# Mutating a minibinder against a bacterial universal stress protein

The target is a bacterial universal stress protein: MNGTYYQHILAAIDLSEDNRKVIEKAVDRARSNGAKLSVIHVDVDLKDLYTEMIDIDIDNVQDQVIAEAKEKLETFLASVDYPIEKKLVICGDLSERVNQAVKDYQIDLLVCGHRQSFWSLLTSSARQLMNTVPCDLLVVPLQK

The starting minibinder is: SHYKDYLTEEQFEKLKELYNELKAEGKFSFKKIAFKLLIEVAIPMGRLSVLKNPELVKELFKEAKKLKTAEDLIDYAVSFIANN

The two are predicted to dock like this:
Amino acid sequence: MNGTYYQHILAAIDLSEDNRKVIEKAVDRARSNGAKLSVIHVDVDLKDLYTEMIDIDIDNVQDQVIAEAKEKLETFLASVDYPIEKKLVICGDLSERVNQAVKDYQIDLLVCGHRQSFWSLLTSSARQLMNTVPCDLLVVPLQK
Amino acid sequence: SHYKDYLTEEQFEKLKELYNELKAEGKFSFKKIAFKLLIEVAIPMGRLSVLKNPELVKELFKEAKKLKTAEDLIDYAVSFIANN
Repeated sequence: MNGTYYQHILAAIDLSEDNRKVIEKAVDRARSNGAKLSVIHVDVDLKDLYTEMIDIDIDNVQDQVIAEAKEKLETFLASVDYPIEKKLVICGDLSERVNQAVKDYQIDLLVCGHRQSFWSLLTSSARQLMNTVPCDLLVVPLQK
Repeated sequence: SHYKDYLTEEQFEKLKELYNELKAEGKFSFKKIAFKLLIEVAIPMGRLSVLKNPELVKELFKEAKKLKTAEDLIDYAVSFIANN
């Protein structure tokens, strides 16, 4: 069968239960393509949420939040029956971190979820990602 | 409620010492002291993810202002984290 075969697929997830659909879709595509599969979770930077707390040692707290998220990701992925090449948990701007991972690992398909708001608009972060990602994008609709 | 369900006696005493030290030093607002306590309670509970929701943290600050003692504040923080 001739066709386009993805080589390395990246799933971007927020660790909520509805994002199991994102993983499932990414696994299905990886299996059908014989592709490598990686997963990324980007946490918000606490310094952006708590700007008035600059004189608290928030970097140490951020490291521990990341450690907790890594544990949650392991639990989240425990039922996945496909090899996972990279398990990335980082903080920062979603589009910046995802686009860097796409470049670093030569990702040719990004799989991510989308939740519609009452006004049916993409969030600014999701819109920026769609405008900047340098590979194919598969968007999985999620329930709110 | 019941901080004993979530914290050892040693952890609880260390939190009381921290509150009293920060209050006596006088360099931090109540909000910063409460934020530091929230963090130090959330760590042993494995619930630092509560910090990702600033609206919940705002609610904690609003209610914590009504509390007079380190013990009451720590117990409230434990209950808050356990329920969120």

Every structure and binding outcome here is computed, and none is measured.

## K31M

Do you think K31M leaves the target bound more firmly than the starting design does? No, less firmly, by prediction. The binder's Lys31, in helix 3, forms a salt bridge with the target's Glu52 and rests against Glu52 and Met53. Methionine has no charge and only grazes Met53, so the lost pairing is a likely cause. Lys31 stays.

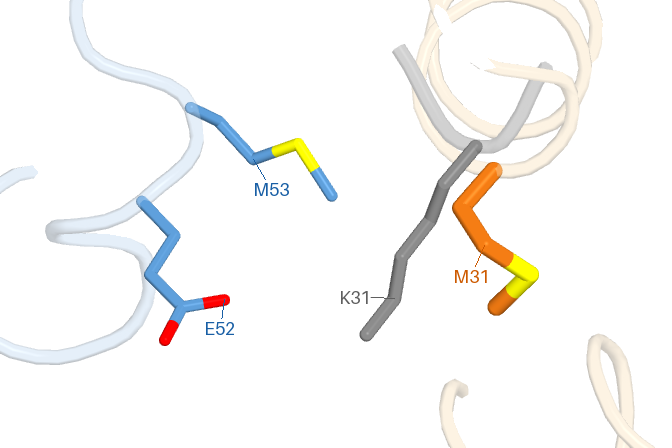
K31M beside the target's Glu52 and Met53, with the old side chain gray, the new one orange and target residues blue. Each close-up shows one of several predicted models, with close polar atoms joined by dashes; the discussion ignores those that don't recur across predictions.

## A70V

Would A70V be a step backward for this binder? No, the prediction is more like standing still. Neither side chain keeps contact with the target from helix 6. The binder's Phe28 and Phe35 pick up the target's Ile56 without evident benefit, and the mutation is dropped.

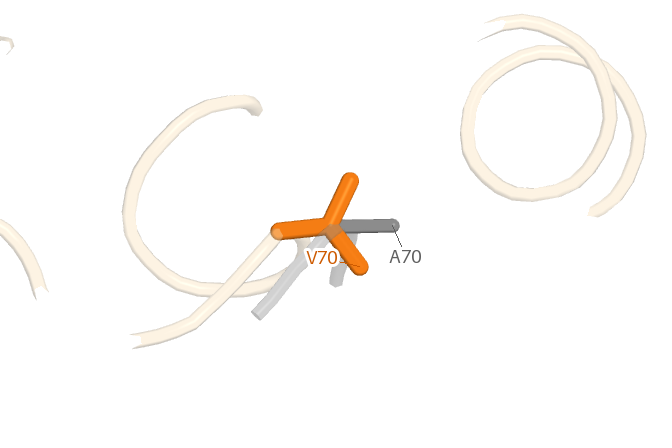
A70V, with no target residue near enough to draw.

## R47K

Does R47K confer improved recognition of the target? No, predicted recognition is unaffected. The binder's loop residue Arg47 hydrogen-bonds through its backbone to the target's Glu68, which lysine merely brushes. That bond seems dispensable, though Arg47 is retained.

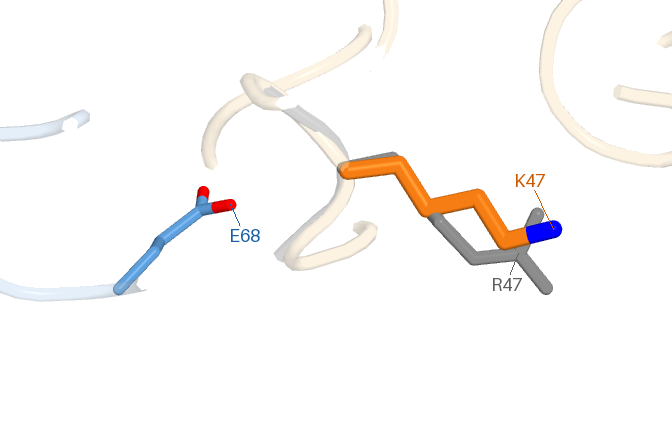
R47K beside the target's Glu68.

## L51V

Is binding impaired by L51V? Not at all; it is predicted to be enhanced. In helix 4, valine keeps leucine's contact with the target's Leu46 and its backbone hydrogen bond to Tyr50. Elsewhere, the binder's Phe28, Lys32 and Lys36 settle against the target's Ile56, while its Leu48 loses a backbone bond to the target's Glu68 and its Lys52 stops packing against Asp43.

The shorter side chain may let the binder seat itself differently while keeping a hydrophobic contact. This mutant becomes the running best.

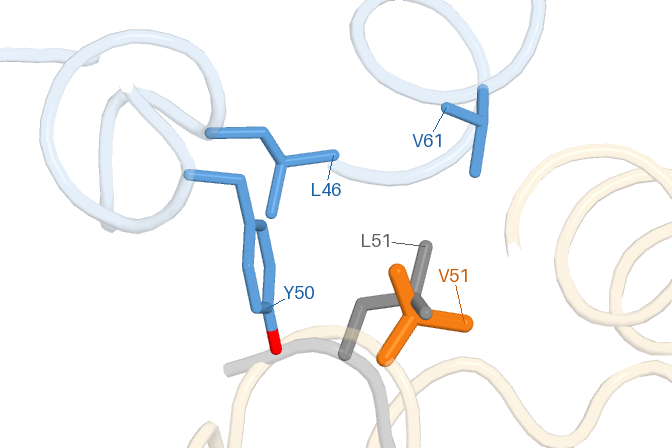
L51V among the target's Leu46, Tyr50 and Val61.

## L18F

Would you expect L18F to hold the target more firmly than the running best does? No, the computed hold is weaker. Neither residue makes lasting target contact from helix 2, yet the binder's Lys36, Ile39 and Ile43 lose links to the target's Asp57, Ile58 and Asn60, respectively. Perhaps the bulkier ring displaces helix 3. Leu18 stays.

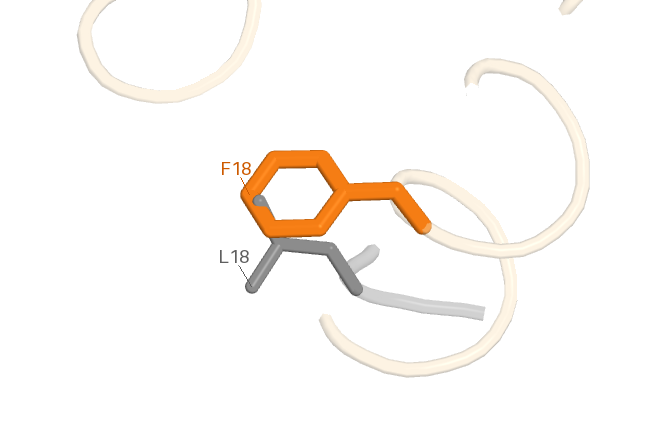
L18F, with no target residue in drawing range.

## A77L

Would A77L set this binder back? No, it stands about still in the prediction. Both residues, in helix 6, lack steady contact with the target. The binder's Ile43 lets go of the target's Gln64 at no apparent cost, and the running best is unchanged.

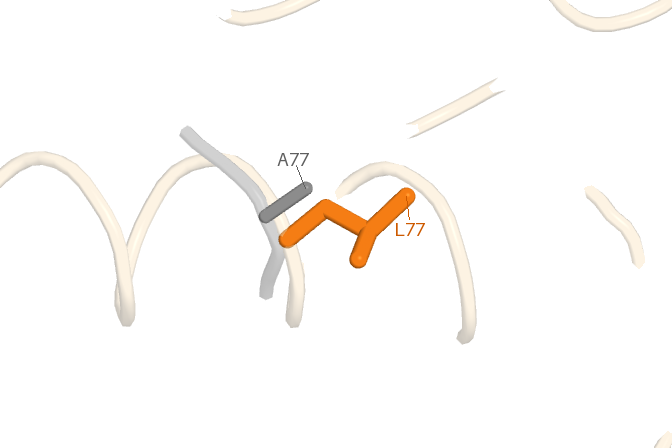
A77L, with no target residue close enough to show.

## N53E

Does N53E improve recognition of the target? No, modelled recognition worsens. Either residue in this binder loop only skims the target's Tyr50. Farther off, the binder's Phe28 leaves the target's Ile56, its Lys32 leaves Met53, and its Lys36 loses a hydrogen bond to the Asp57 backbone. Added negative charge may be unwelcome at this spot beside an acidic surface, but the local contacts do not settle it. Asn53 stays.

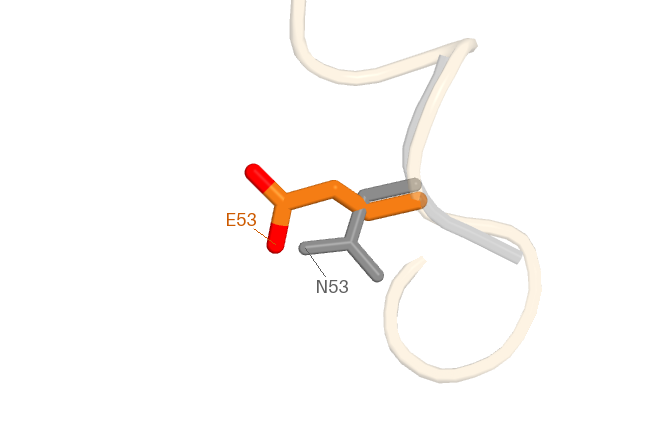
N53E, with no target residue near enough to draw.

## K23V

Is binding impaired by K23V? No, it is expected to be preserved. Neither side chain engages the target from helix 2, which fits the lack of effect. The mutation is not kept.

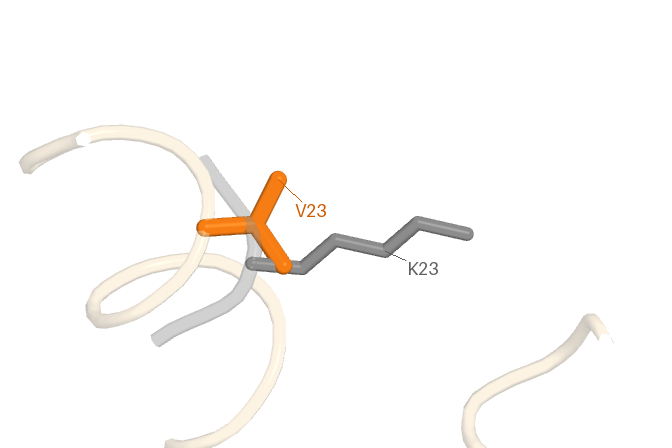
K23V, with no target residue in drawing range.

## Q11E, F30E, I39S and V57M

What is your guess: do Q11E, F30E, I39S and V57M together leave the target bound more firmly? Yes, more firmly, as computed. The binder's positions 11 and 30 stay off the interface. Its Ser39 keeps the target's Val61 but gives up isoleucine's contact with Ile58, and its Met57 lies against the target's Tyr50 as valine does.

The binder's Lys36 gains packing against the target's Asp57, and its Glu40 against Val61, while its Ile43 leaves Asn60. The small serine may make room for its neighbors, but no single mutation can take the credit. All four enter the running best.

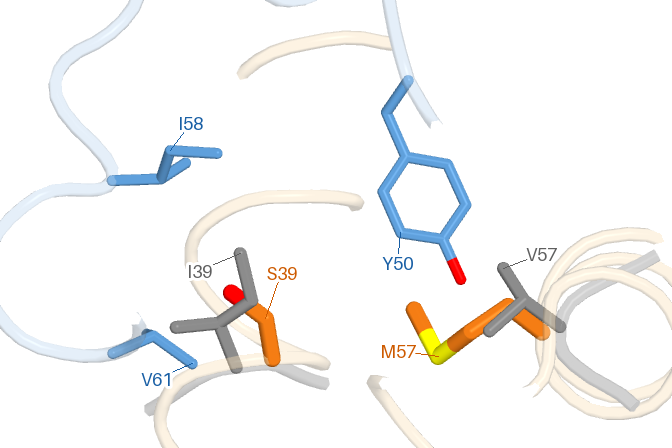
I39S and V57M with the target's Tyr50, Ile58 and Val61.

## K31R, F35Y, E40D and K52L

Would K31R, F35Y, E40D and K52L be a step backward? Yes, predicted binding worsens greatly. No reliable complex emerges, so only the old contacts offer clues. Leucine cannot reproduce the salt bridge from the binder's Lys52 to the target's Asp43. Aspartate shortens a side chain that hydrogen-bonds to the target's Asn60, while tyrosine and arginine alter residues resting on its Met53. Any could contribute, and none is kept.

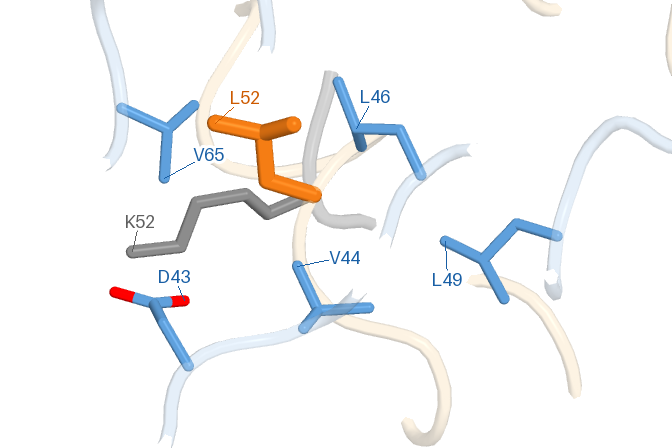
K52L with the target's Asp43, Val44, Leu46, Leu49 and Val65.

## L48V

Does L48V confer better recognition? No, computed recognition is about the same. From helix 4, valine meets the target's Gln64, Val65 and Glu68 just as leucine does, suggesting that either aliphatic side chain serves. At the target's Asn60, the binder gains Ile43 packing and loses the Glu40 hydrogen bond. Leu48 stays.

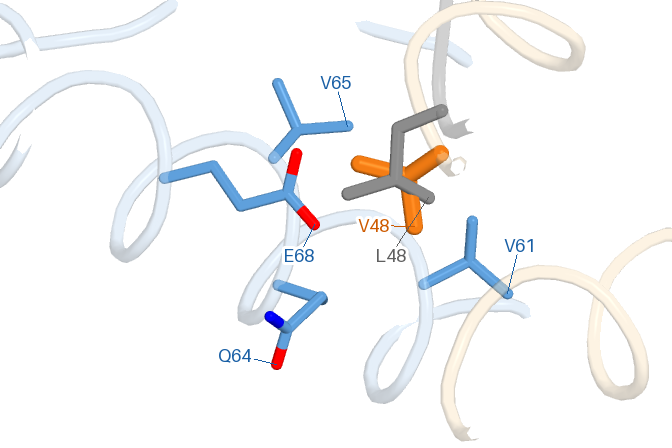
L48V with the target's Val61, Gln64, Val65 and Glu68.

## K32Y, S39W, I43F and V51I

Is binding impaired by K32Y, S39W, I43F and V51I? Yes, severely, in the prediction. The binder cannot be placed with confidence. Tyrosine removes the charge that pairs its Lys32 with the target's Asp55, and the other mutations all enlarge side chains touching the target's Val61. Crowding is plausible but unproven, and the set is discarded.

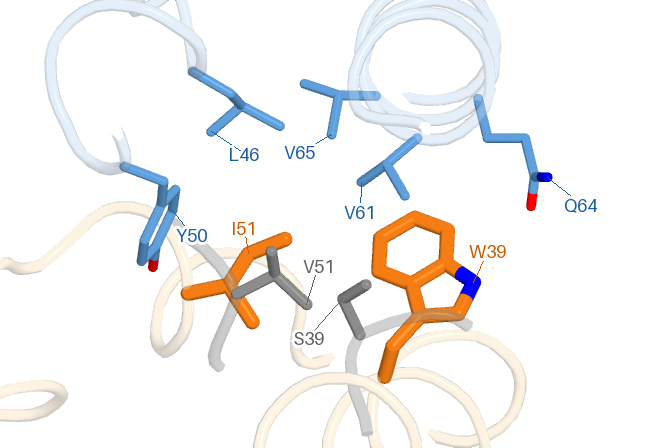
V51I and S39W with the target's Leu46, Tyr50, Val61, Gln64 and Val65.

## I43F

Do you suppose I43F alone gives a firmer hold than the running best? No, the predicted hold is looser. The binder's Ile43 touches the target's Val61 and Gln64, whereas phenylalanine keeps only Gln64. The binder's Lys36 also loses the target's Asp57, and its Glu40 loses the bond to Asn60.

New contacts from the binder's Phe35 and Leu48 to the target's Val61 and Glu68 evidently do not compensate. The ring may fit helix 3 poorly against the target, and Ile43 stays.

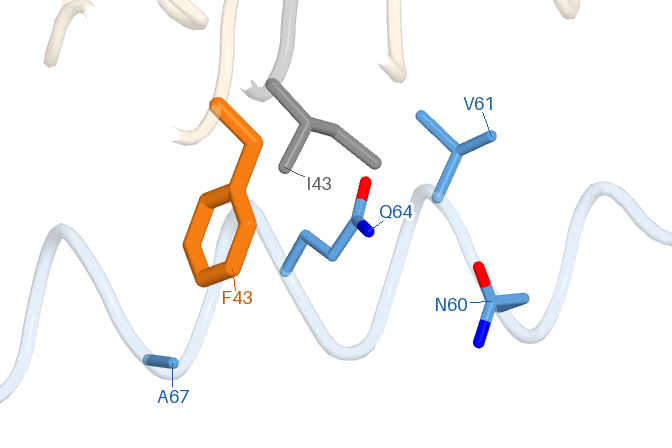
I43F with the target's Asn60, Val61, Gln64 and Ala67.

## F28Y, E40R, I43A and M57H

Would F28Y, E40R, I43A and M57H move the binder backward? Yes, modelled binding is far worse. With no trustworthy complex, the causes are conjecture. Arginine reverses the charge beside the target's Asn60, alanine removes bulk facing its Val61 and Gln64, and tyrosine and histidine add polarity near its Ile56 and Tyr50. None carries forward.

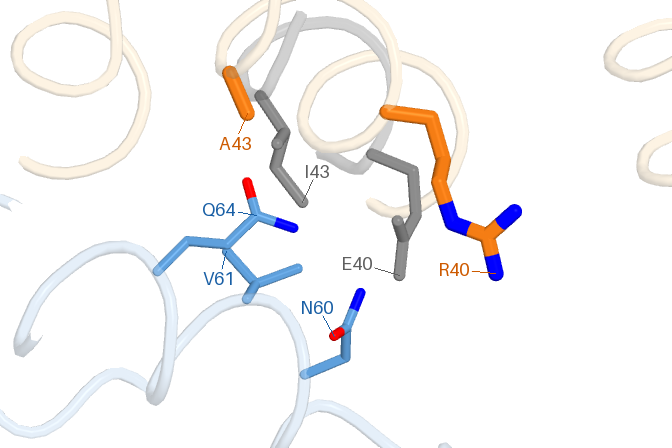
E40R and I43A with the target's Asn60, Val61 and Gln64.

## L22F, F35M, I43L and K52E

Do L22F, F35M, I43L and K52E improve recognition? No, predicted recognition falls sharply. The binder finds no convincing placement. K52E would put like charges together at the target's Asp43, and F35M removes the ring lying against its Tyr50, Met53 and Ile58. Those effects cannot be separated from the reshaping at binder positions 22 and 43. The running best stands.

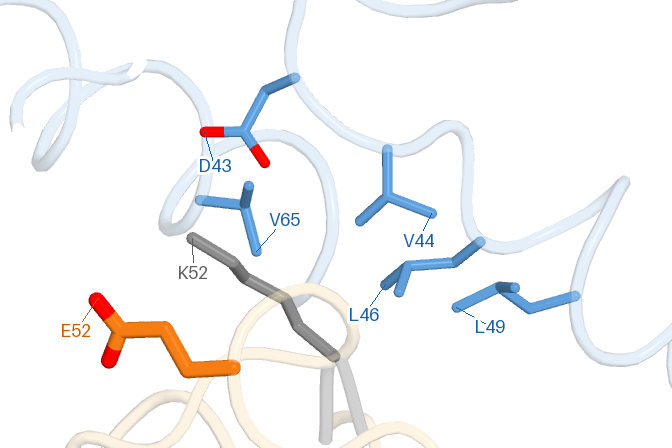
K52E, overlaid on the earlier design's pose, with the target's Asp43, Val44, Leu46, Leu49 and Val65.

## K32R, F35H, L48K and V51E

Does binding suffer with K32R, F35H, L48K and V51E? Yes, it is predicted to suffer badly. The bound arrangement is uncertain. Arginine preserves the charge facing the target's Asp55, but the others bring polar or charged groups toward its Met53, Val65 and Leu46. Stripping water from such groups is costly, which may explain the result. All are dropped.

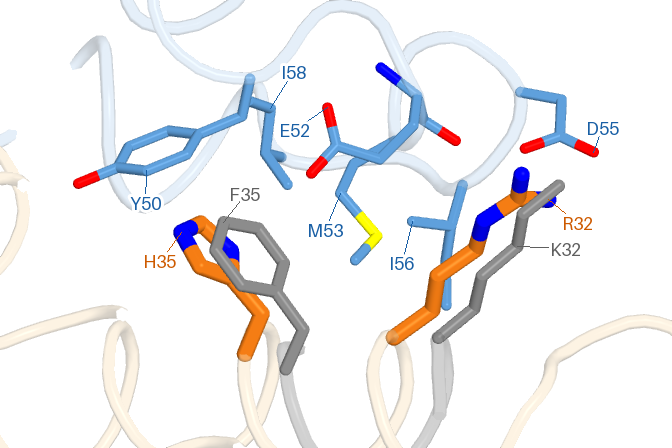
K32R and F35H, overlaid on the earlier design's pose, with the target's Tyr50, Glu52, Met53, Asp55, Ile56 and Ile58.

## L22F, F35W, S39N and V51L

Would you say L22F, F35W, S39N and V51L leave the target bound more firmly? No, far less firmly, by prediction. The binder's Trp35 adds the target's Ile56 to its contacts, and its Asn39 keeps Val61. However, its Leu51 retains only the backbone bond to the target's Tyr50, losing Leu46 and Val61, and its Phe22 makes no lasting contact.

The binder's Lys36 and Glu40 also lose interactions. Every mutation here adds bulk, which together may prop the surfaces apart. The set is rejected.

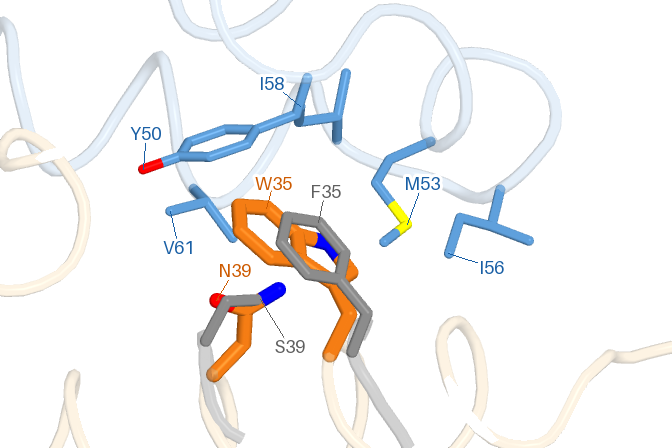
F35W and S39N with the target's Tyr50, Met53, Ile56, Ile58 and Val61.

## L22G

Would L22G be a step backward? No, it is a predicted step forward. The binder's Leu22, in helix 2, only grazes the target's Ile56, and glycine makes no steady contact. The binder's Lys36 also stops packing against the target's Asp57. These contacts do not explain the gain, and glycine usually destabilizes helices. The mutant becomes the running best.

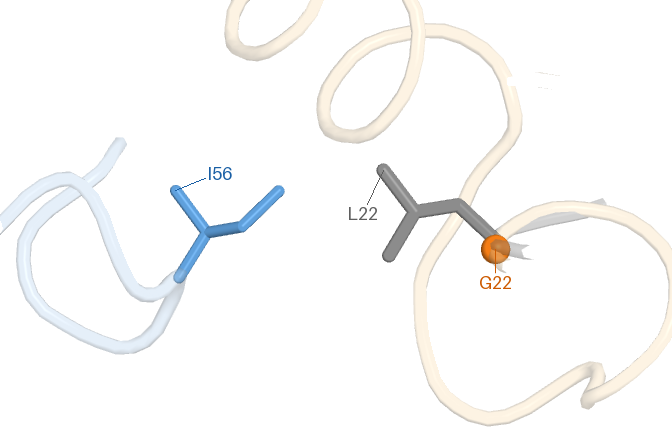
L22G beside the target's Ile56.

## F28M, L48R, V51F and P54K

Do F28M, L48R, V51F and P54K confer improved recognition? No, computed recognition is much worse. No dependable complex shows why. Arginine and lysine replace nonpolar residues facing the target's Val65 and Leu49, phenylalanine may crowd its Leu46, and methionine removes a ring from beside its Ile56. None is kept.

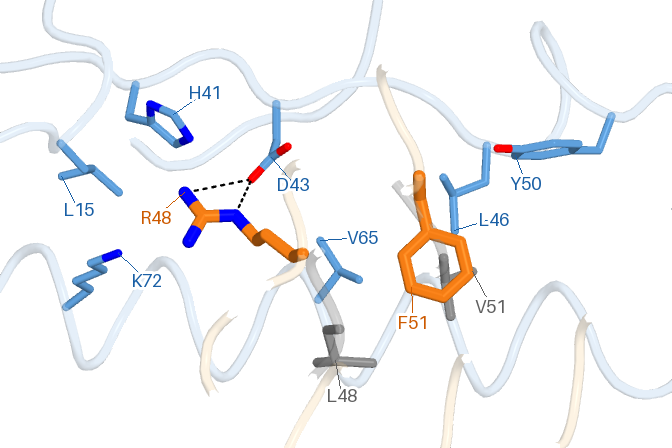
L48R and V51F with target residues including Asp43, Leu46, Tyr50, Val65 and Lys72.

## What this target wants from a binder

The overall best design carries Q11E, L22G, F30E, I39S, L51V and V57M. It is predicted to bind far better than the start, through a confidently modelled interface.

Its sequence is: SHYKDYLTEEEFEKLKELYNEGKAEGKFSEKKIAFKLLSEVAIPMGRLSVVKNPELMKELFKEAKKLKTAEDLIDYAVSFIANN

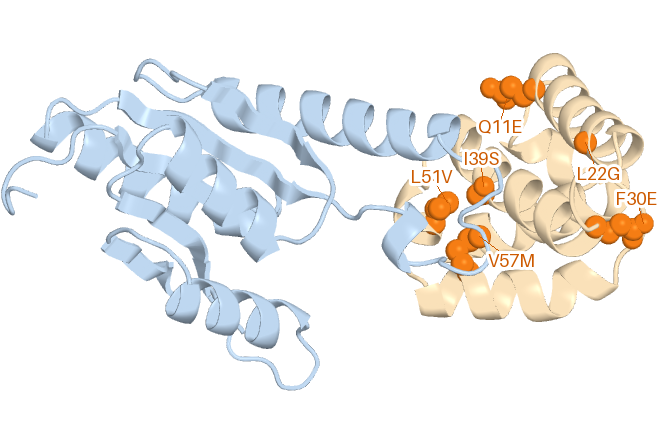
The whole final complex, with the target pale blue, the binder pale orange and side chains that differ from the start as orange spheres.

The predictions favor a hydrophobic center. The binder's Phe35 meets the target's Tyr50 and Met53, its Pro54 and Met57 join in around Tyr50, and its Phe28 covers Ile56. Modest aliphatic side chains suit the rest: isoleucine at binder position 43 against the target's Asn60, Val61 and Gln64, leucine or valine at 48 against Val65, and valine at 51 against Leu46 and Val61.

Around that center, they favor complementary polar groups. The binder's Lys31, Lys32 and Lys52 pair with the target's Glu52, Asp55 and Asp43, respectively, though only Lys31 is tested alone. Its Lys36 and Glu40 hydrogen-bond to the target's Asp57 backbone and to Asn60.

The predictions argue against methionine at binder position 31, phenylalanine at 18 or 43, and glutamate at 53. Less certainly, since those mutations come in groups, they also argue against removing the other salt bridges, putting charge into the hydrophobic contacts, or enlarging several interface side chains at once.